# Designing a minibinder against a DUF1090 protein

The target was a DUF1090 domain-containing protein from Collimonas.

Target sequence: MLIAGHAYADTVNCATKANQIQTQIDFAKKAGNINQVAGLEKALKETQQHCTDARQTQRAEEEVRKKQADVDEARQDISKAETKLREAQANGNTKKIEKAQKKLTEKQADLQEEREELRAAQADLSALKN

Starting binder: GELSRGERRALARAILARLRSILSPLLEADPVRAAQVMTEISPALLAAFQDSALLSHEARELYNRVMRVGLEKLEEREEEERRRREGGEEED

Predicted starting complex, target first:
């Protein structure tokens, strides 16, 4: 089942999950995809019986915590790269300075990416609370 | 798993960009076919985005949009066919 089997970043409320499955059912019926309809109707019933908005909120909160940890890890990598740059500068080795600067730039880009991921997870959680 | 989280996200981003480049013109030209293609490939692609909340959201938005436009086109075809049948019978 497409939606029911995708756990990562699937943090929409239960009504939205059910509506997405219903849209898939409607299309499959009109397109004549009979084999798909049976599986989709089972997925809809499973969602209606087992999805709770509290669980979806808990999943979104867990995702925010995970992304915050990823941001913290990226910050540590920047601190390490900054230390290596300072060491290369103190030695005056031009090739080591260039390598350390490139590494720092890469880790800064990694942090920006992790911050974007955290903002996306936070937006998903916020949507569930409204 | 020898790829890092960032490397897996870069691959997923490239896959999503390729999908948009293929699906956007198809959706304009033949929305029903675009929706059929999306239903056939979507399960494998959702797993590819599991390392990124942003890319997973973008992929799901694309999926939902393609499915909605495809469904609307099928509904339009059914309504147009019904109107042609009714209009033709009344004019005879």
């Amino acid at each position: 089942m497409l939606i029911a089997g995708h756990a990562y970043a699937d943090t929409v409320n239960c009504a939205t999950k059910a509506n997405q499955i219903q849209t898939q059912i409607d299309f499959a019926k009109k397109a004549g995809n009979i084999n798909q309809v049976a599986g989709l109707e089972k997925a809809l019933k499973e969602t209606q019986q087992h999805c709770t908005d509290a669980r979806q909120t808990q999943r979104a909160e867990e995702e925010v915590r995970k992304k915050q940890a990823d941001v913290d890890e990226a910050r540590q990598d920047i601190s390490k790269a900054e230390t290596k740059l300072r060491e290369a500068q103190a030695n005056g080795n031009t090739k080591k300075i260039e390598k350390a600067q490139k590494k720092l730039t890469e880790k800064q880009a990694d942090l920006q990416e992790e911050r974007e991921e955290l903002r996306a997870a936070q937006a998903d959680l916020s949507a569930l609370k409204n | 798993g020898e790829l890092s989280r960032g490397e897996r996200r870069a691959l997923a981003r490239a896959i999503l960009a390729r999908l948009r480049s293929i699906l956007s013109p198809l959706l304009e030209a033949d929305p029903v076919r675009a929706a059929q293609v999306m239903t056939e490939i979507s399960p494998a692609l959702l797993a590819a985005f599991q390392d990124s909340a942003l890319l997973s959201h973008e992929a799901r938005e694309l999926y939902n949009r393609v499915m909605r436009v495809g469904l609307e086109k099928l509904e339009e075809r059914e309504e147009e066919e019904r109107r042609r049948r009714e209009g033709g019978e009344e004019e005879d």

All structures and binding effects described here were predicted by computation, and none was measured.

Candidate 1. The binder received R5→W, Q36→E and L74→H. R5 had formed salt bridges with target D70, E73 and E114, Q36 had hydrogen-bonded to target N33, and L74 had rested against target F27, K30 and A31. Predicted binding went down, so the starting design remained the parent, the best so far. The binder docked differently, with E36 against target F27, H74 against T23 and F27, and W5 without a steady partner. Losing a positive charge beside an acidic patch probably contributed.

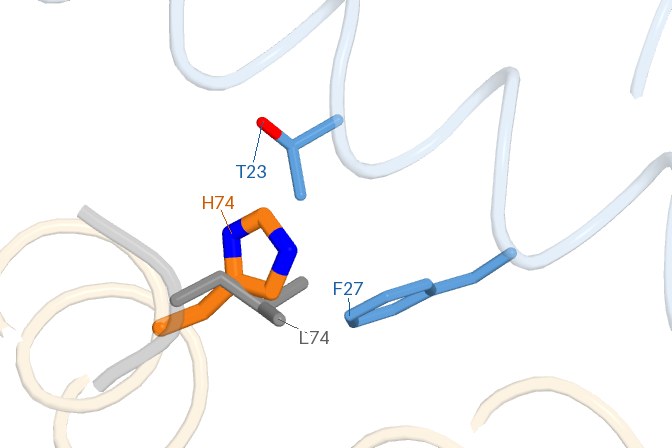
L74→H near target T23 and F27, with the old binder overlaid on the new pose, the old side chain gray, the new orange and target residues blue. Dashes in these pictures mark polar contacts in a single prediction; the text follows the consensus of the predictions, so the two can differ.

Candidate 2. The substitutions were L46→E, A47→E and L54→T. L46 had touched target H6 and L54 target A120, while A47 had no steady partner. The modelled grip was no tighter or looser, and the parent stayed. E46 lay against target A7, E47 remained free, and T54 hydrogen-bonded to target E117, perhaps offsetting the lost leucine packing.

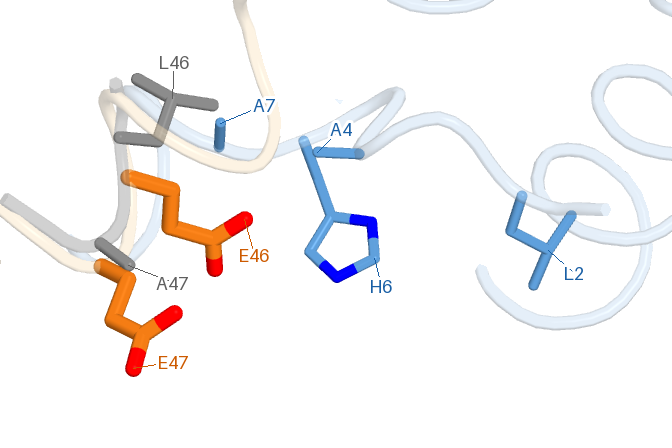
L46→E and A47→E with target L2, A4, H6 and A7.

Candidate 3. F49→Y changed a residue without lasting target contact, and M67→Q one that leaned on target F27. This variant was predicted to bind worse than the parent and was dropped. Y49 found no partner. Q67 still met target F27, but a polar amide may suit that ring less well than methionine.

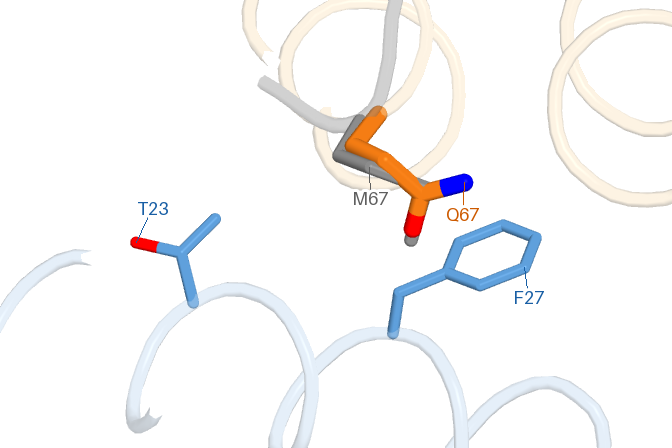
M67→Q beside target T23 and F27.

Candidate 4. R5→H and R9→Y came with S56→Y, at a position lacking steady contact. R5 had paired with target D70, E73 and E114, and R9 with E113 and E114. The modelled complex weakened greatly, and the parent was kept. In a shifted pose, H5 hydrogen-bonded to target E114, Y9 touched E113 and Y56 reached A7. Neither arginine's salt bridges survived, a likely cause.

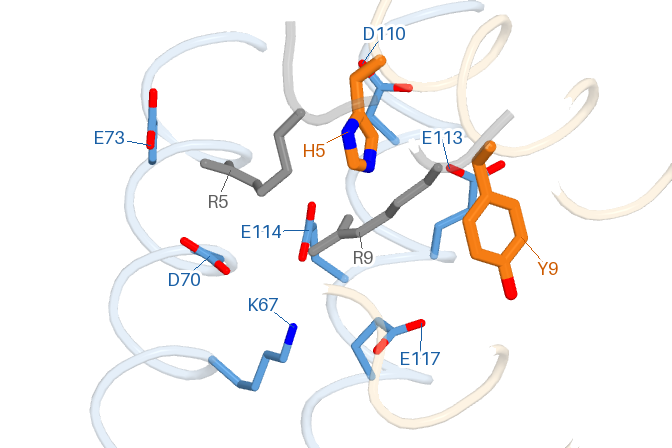
R9→Y and R5→H near target D70, E73, E113, E114 and E117.

Candidate 5. This combined S52→K, A53→S and L71→F. Loop residue S52 and the A53 backbone had hydrogen-bonded to target E117, A53 had also touched A120, and L71 had lain across target D26, F27 and K30. With these in place, the binder was expected to bind far worse, and they were discarded. The pose moved: K52 lost contact, S53 only grazed target K67 and D70, and F71 retained just F27. Disturbing the loop into helix 3 may have unseated the binder.

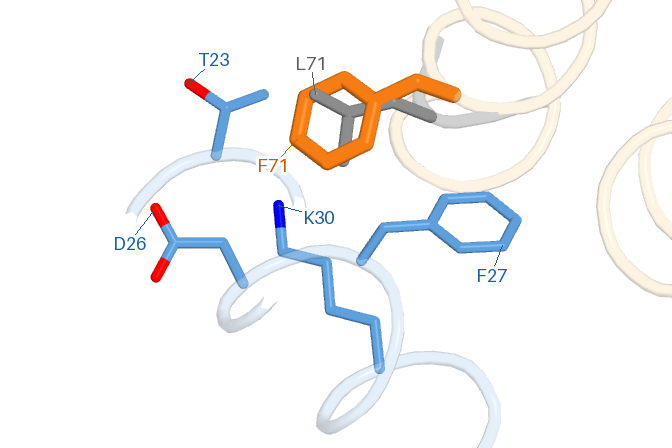
L71→F near target D26, F27 and K30, with the old binder overlaid on the new pose.

Candidate 6. R5→K altered the arginine bridging target D70, E73 and E114, and E75→P a residue against target K30. Computed binding fell, leaving the parent unchanged. The pose shifted, K5 no longer reached target E73, and P75 lost contact. Lysine may span the acids less well than arginine's broad tip, and proline may have distorted helix 3.

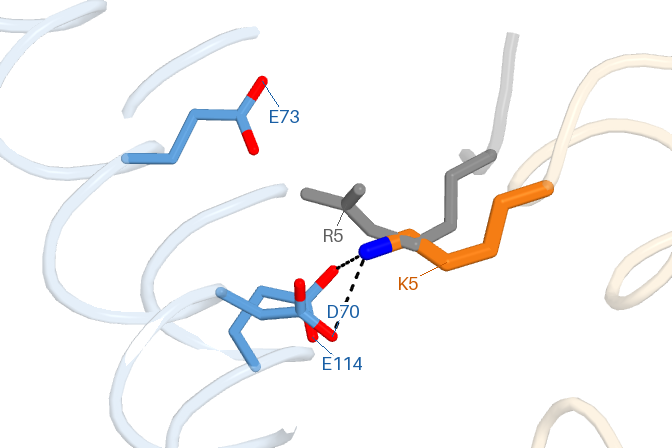
R5→K with target D70, E73 and E114.

Candidate 7. P43→L changed a residue with no stable contact, and L74→T one covering target F27, K30 and A31. The predicted grip was looser, so neither was retained. L43 reached target A4, but T74 held only K30, suggesting that threonine was too short to cover the aromatic patch.

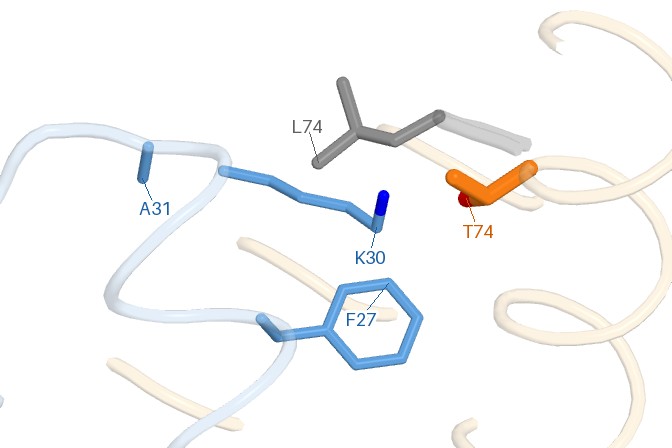
L74→T facing target F27, K30 and A31.

Candidate 8. The substitutions were A35→M, Q36→Y and A53→T. A35 had touched target F27, Q36 target N33, and A53 target E117 and A120. The variant was a worse binder in the prediction and was set aside. T53 preserved alanine's contacts, whereas M35 and Y36 lost theirs, so added bulk on helix 2 was the likelier problem.

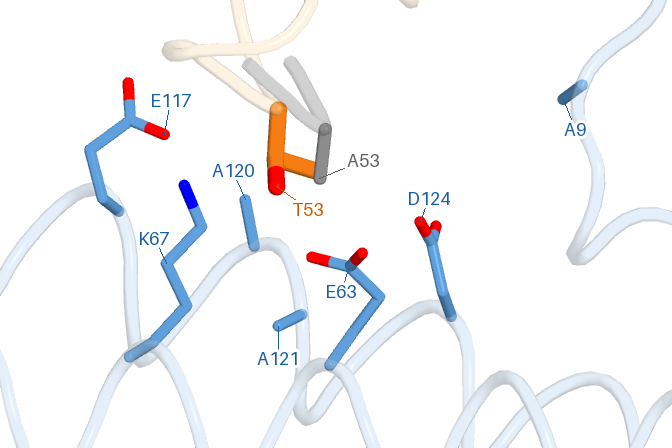
A53→T near target K67, E117, A120 and A121.

Candidate 9. R9→H replaced the partner of target E113 and E114, and L46→V a residue on target H6. Owing to this pair, the predicted complex weakened, and the parent stood. V46 added target Y8, but H9 merely rested on E117. Histidine, shorter and mostly neutral, probably could not replace the salt bridges.

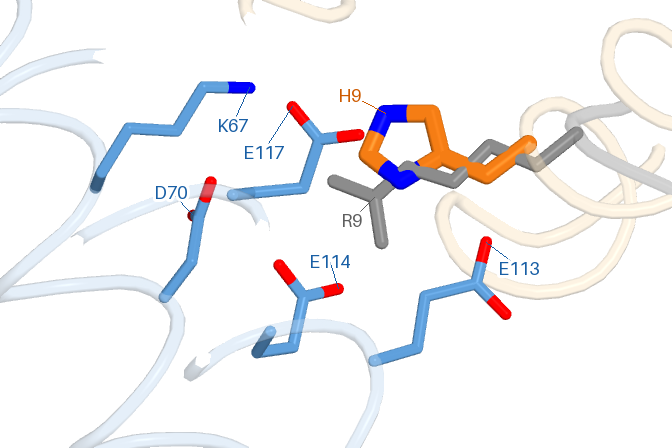
R9→H with target E113, E114 and E117.

Candidate 10. R9→H returned with R60→Y and Y63→N. R9 had bridged target E113 and E114, R60 had brushed D10 and Q20, and Y63 had packed against and hydrogen-bonded to Q24. The model suggested worse binding, and the set was dropped. In a displaced pose, Y60 covered target V12, T16 and Q20, N63 still bonded to Q24, and H9 hydrogen-bonded to E113 and E117. These contacts apparently did not repay the lost charge pairing.

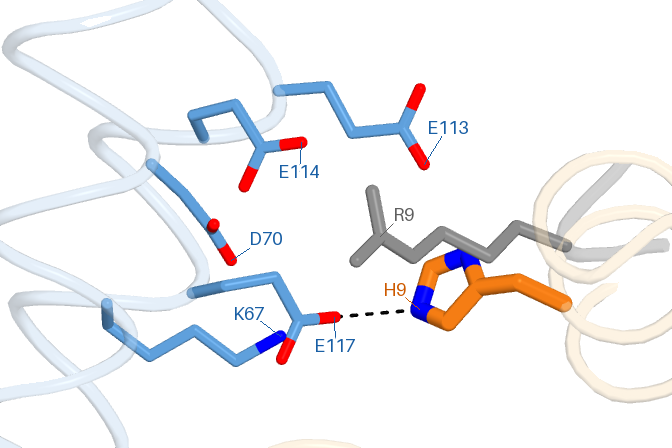
R9→H beside target K67, E113, E114 and E117.

Candidate 11. A53→P and L54→V changed the start of helix 3, where both residues had touched target A120 and the A53 backbone had bonded to E117. Predicted binding went up, and this became the parent. P53 nestled among target E63, K67, A120 and A121. V54 packed against target E116 and E117, taking over the backbone hydrogen bond, and binder R9 gained a salt bridge to E117. Proline suits a helix's first turn and may have stiffened this junction while filling more space.

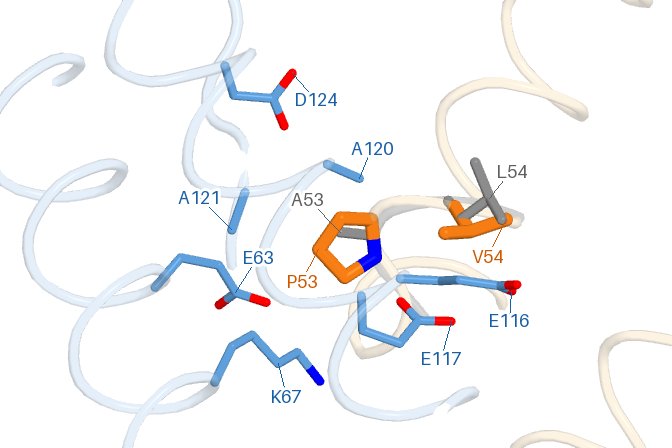
A53→P and L54→V among target E63, K67, E116, E117, A120 and A121.

Candidate 12. R5→L and P53→A replaced the residues engaging target D70, E73 and E114 and target E63, K67, A120 and A121, respectively. The computed grip loosened, so the parent was retained. L5 scarcely reached the acids, and A53 kept only a backbone bond to target E117. Either the missing charge or the missing packing could have been responsible.

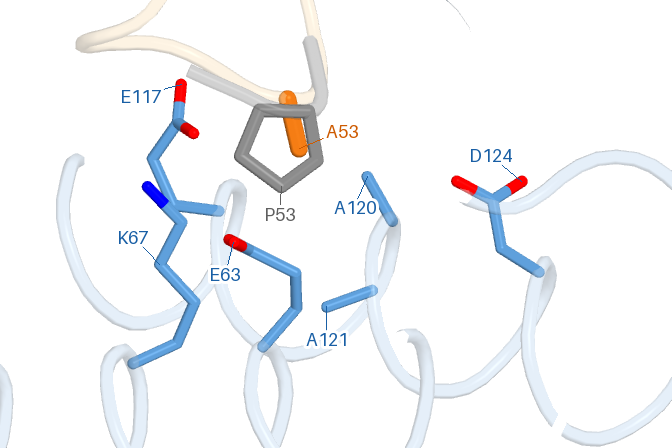
P53→A near target E63, K67, E117, A120 and A121.

Candidate 13. This carried A35→S, Y63→A and E78→D. A35 had contacted target F27, Y63 target Q20 and Q24, and E78 target K30. It was predicted to bind about as well as the parent, which stayed. S35 still touched target F27 and D78 still paired with K30. A63 gave up the tyrosine's contacts, suggesting that they were dispensable or compensated.

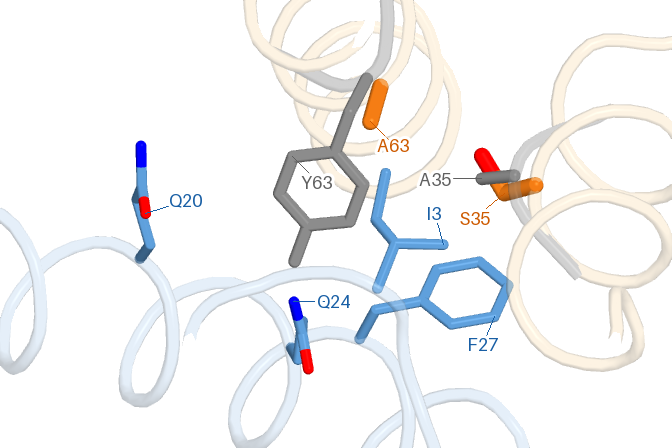
Y63→A and A35→S with target I3, Q20, Q24 and F27.

Candidate 14. The substitutions were R9→K, Q36→E and L74→A. R9 had bridged target E113, E114 and E117, Q36 had met F27 and N33, and L74 had covered F27 and K30. The modelled complex weakened, and none was carried forward. K9 lost target E114, E36 lost N33 and A74 lost F27, so the cost could not be assigned to one position.

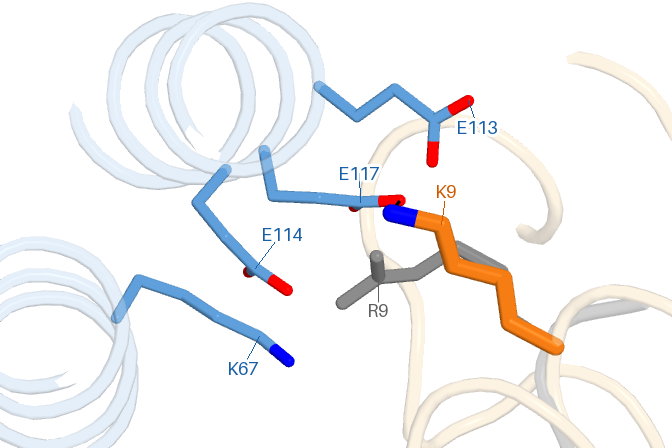
R9→K with target K67, E113, E114 and E117.

Candidate 15. M67→Y changed a residue on target T23 and F27, and E75→D one on target K30. Binding was expected to be much the same, and the parent stayed. Y67 packed against target Q24 and F27, and D75 formed a salt bridge with K30. An aromatic ring seemed an adequate substitute for methionine.

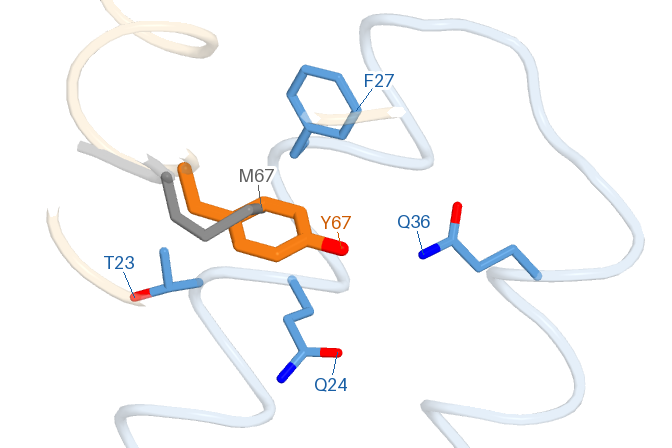
M67→Y near target T23, Q24 and F27.

Candidate 16. A35→G, T39→I and L71→M came together. A35 had touched target F27, T39 had skimmed target F27 and Q36, and L71 had rested on target D26 and K30. Predicted binding rose, making this the parent. G35 largely withdrew, but I39 packed against target Q24 and F27, and M71 added F27 to leucine's contacts. Fuller hydrophobic cover of that ring from helices 2 and 3 was a plausible reason.

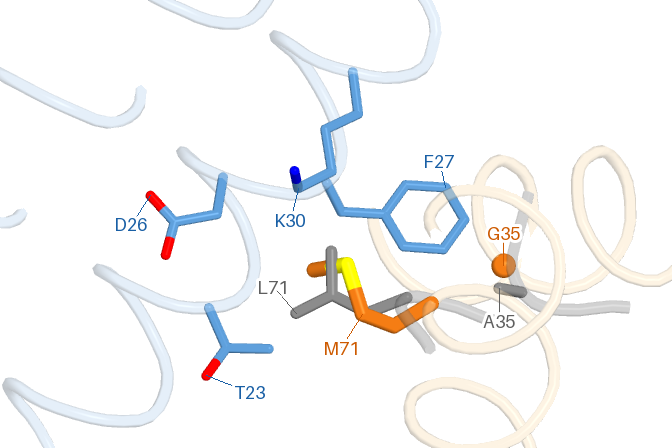
L71→M and A35→G around target D26, F27 and K30.

Candidate 17. I39→L altered the contact with target Q24 and F27, and P53→D the contact with target E63, K67, A120 and A121. The predicted grip was far looser, and the parent was kept. L39 held its partners and added others. D53 instead paired with target K66, and in the shifted pose binder R5 lost target E73 and E114. A charge replacing the snug proline was the likelier cause.

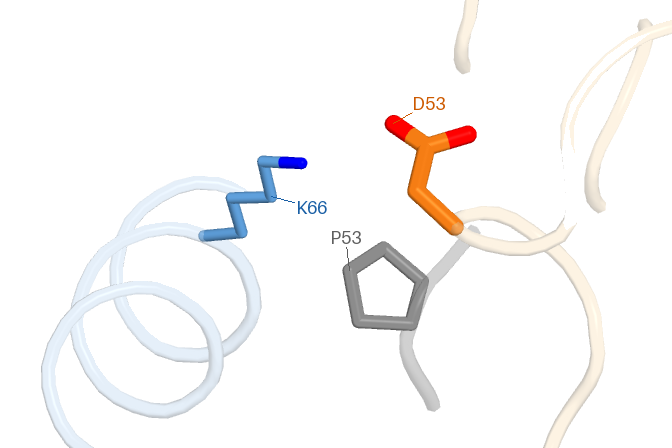
P53→D with target K66, the old binder overlaid on the new pose.

Candidate 18. R9→K changed the partner of target E113, E114 and E117, and P43→W a residue without steady contact. The variant was computed to bind about as well as the parent and did not replace it. K9 bridged only target E117, while W43 touched A4. Either lysine's charge sufficed or the tryptophan compensated.

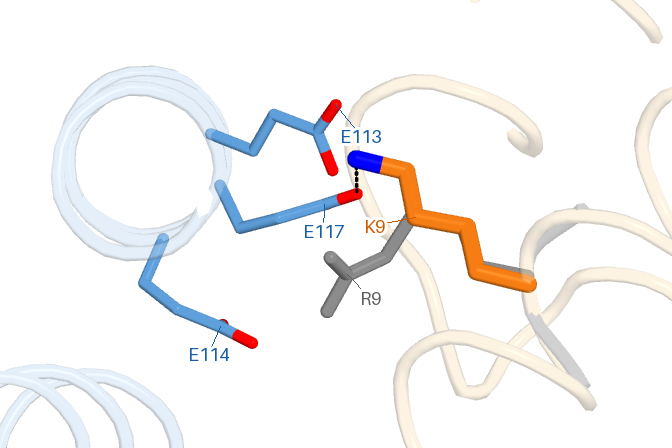
R9→K beside target E113, E114 and E117.

The best design was candidate 16, carrying A35→G, T39→I, A53→P, L54→V and L71→M. It was predicted to bind far better than the start, with a confidently modelled interface.

Final binder: GELSRGERRALARAILARLRSILSPLLEADPVRAGQVMIEISPALLAAFQDSPVLSHEARELYNRVMRVGMEKLEEREEEERRRREGGEEED

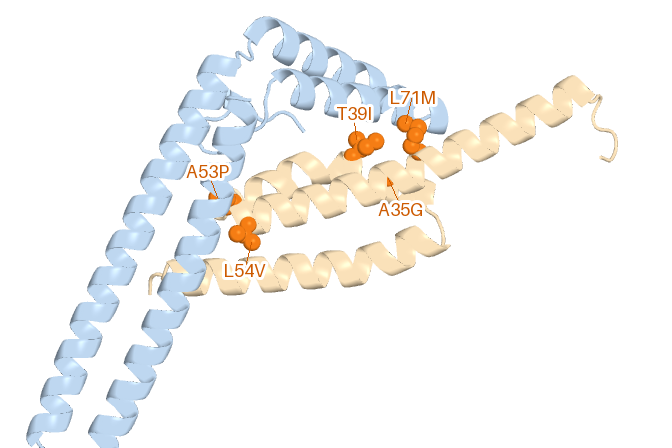
The final complex, with the target pale blue, the binder pale orange and the changed side chains as orange spheres.

At the target's acidic patch of D70, E73, E113, E114 and E117, the predictions favored positive side chains from helix 1: R5, R9 and R13. Every candidate replacing R5 fared worse, while position 9 tolerated lysine in one combination. At the start of helix 3, they favored P53 with V54, packed against the target around E117 and A120, with binder S52 hydrogen-bonding to E117.

Around target F27, they favored hydrophobic cover from binder V32, I39, M67, M71 and L74, a small residue at 35, and an acid at 78 facing target K30. The changes to avoid were neutral residues at 5 or 9, charges at 52 or 53, bulk at 35, and short or polar residues at 74. Because substitutions always came in groups, each of these preferences remained an inference.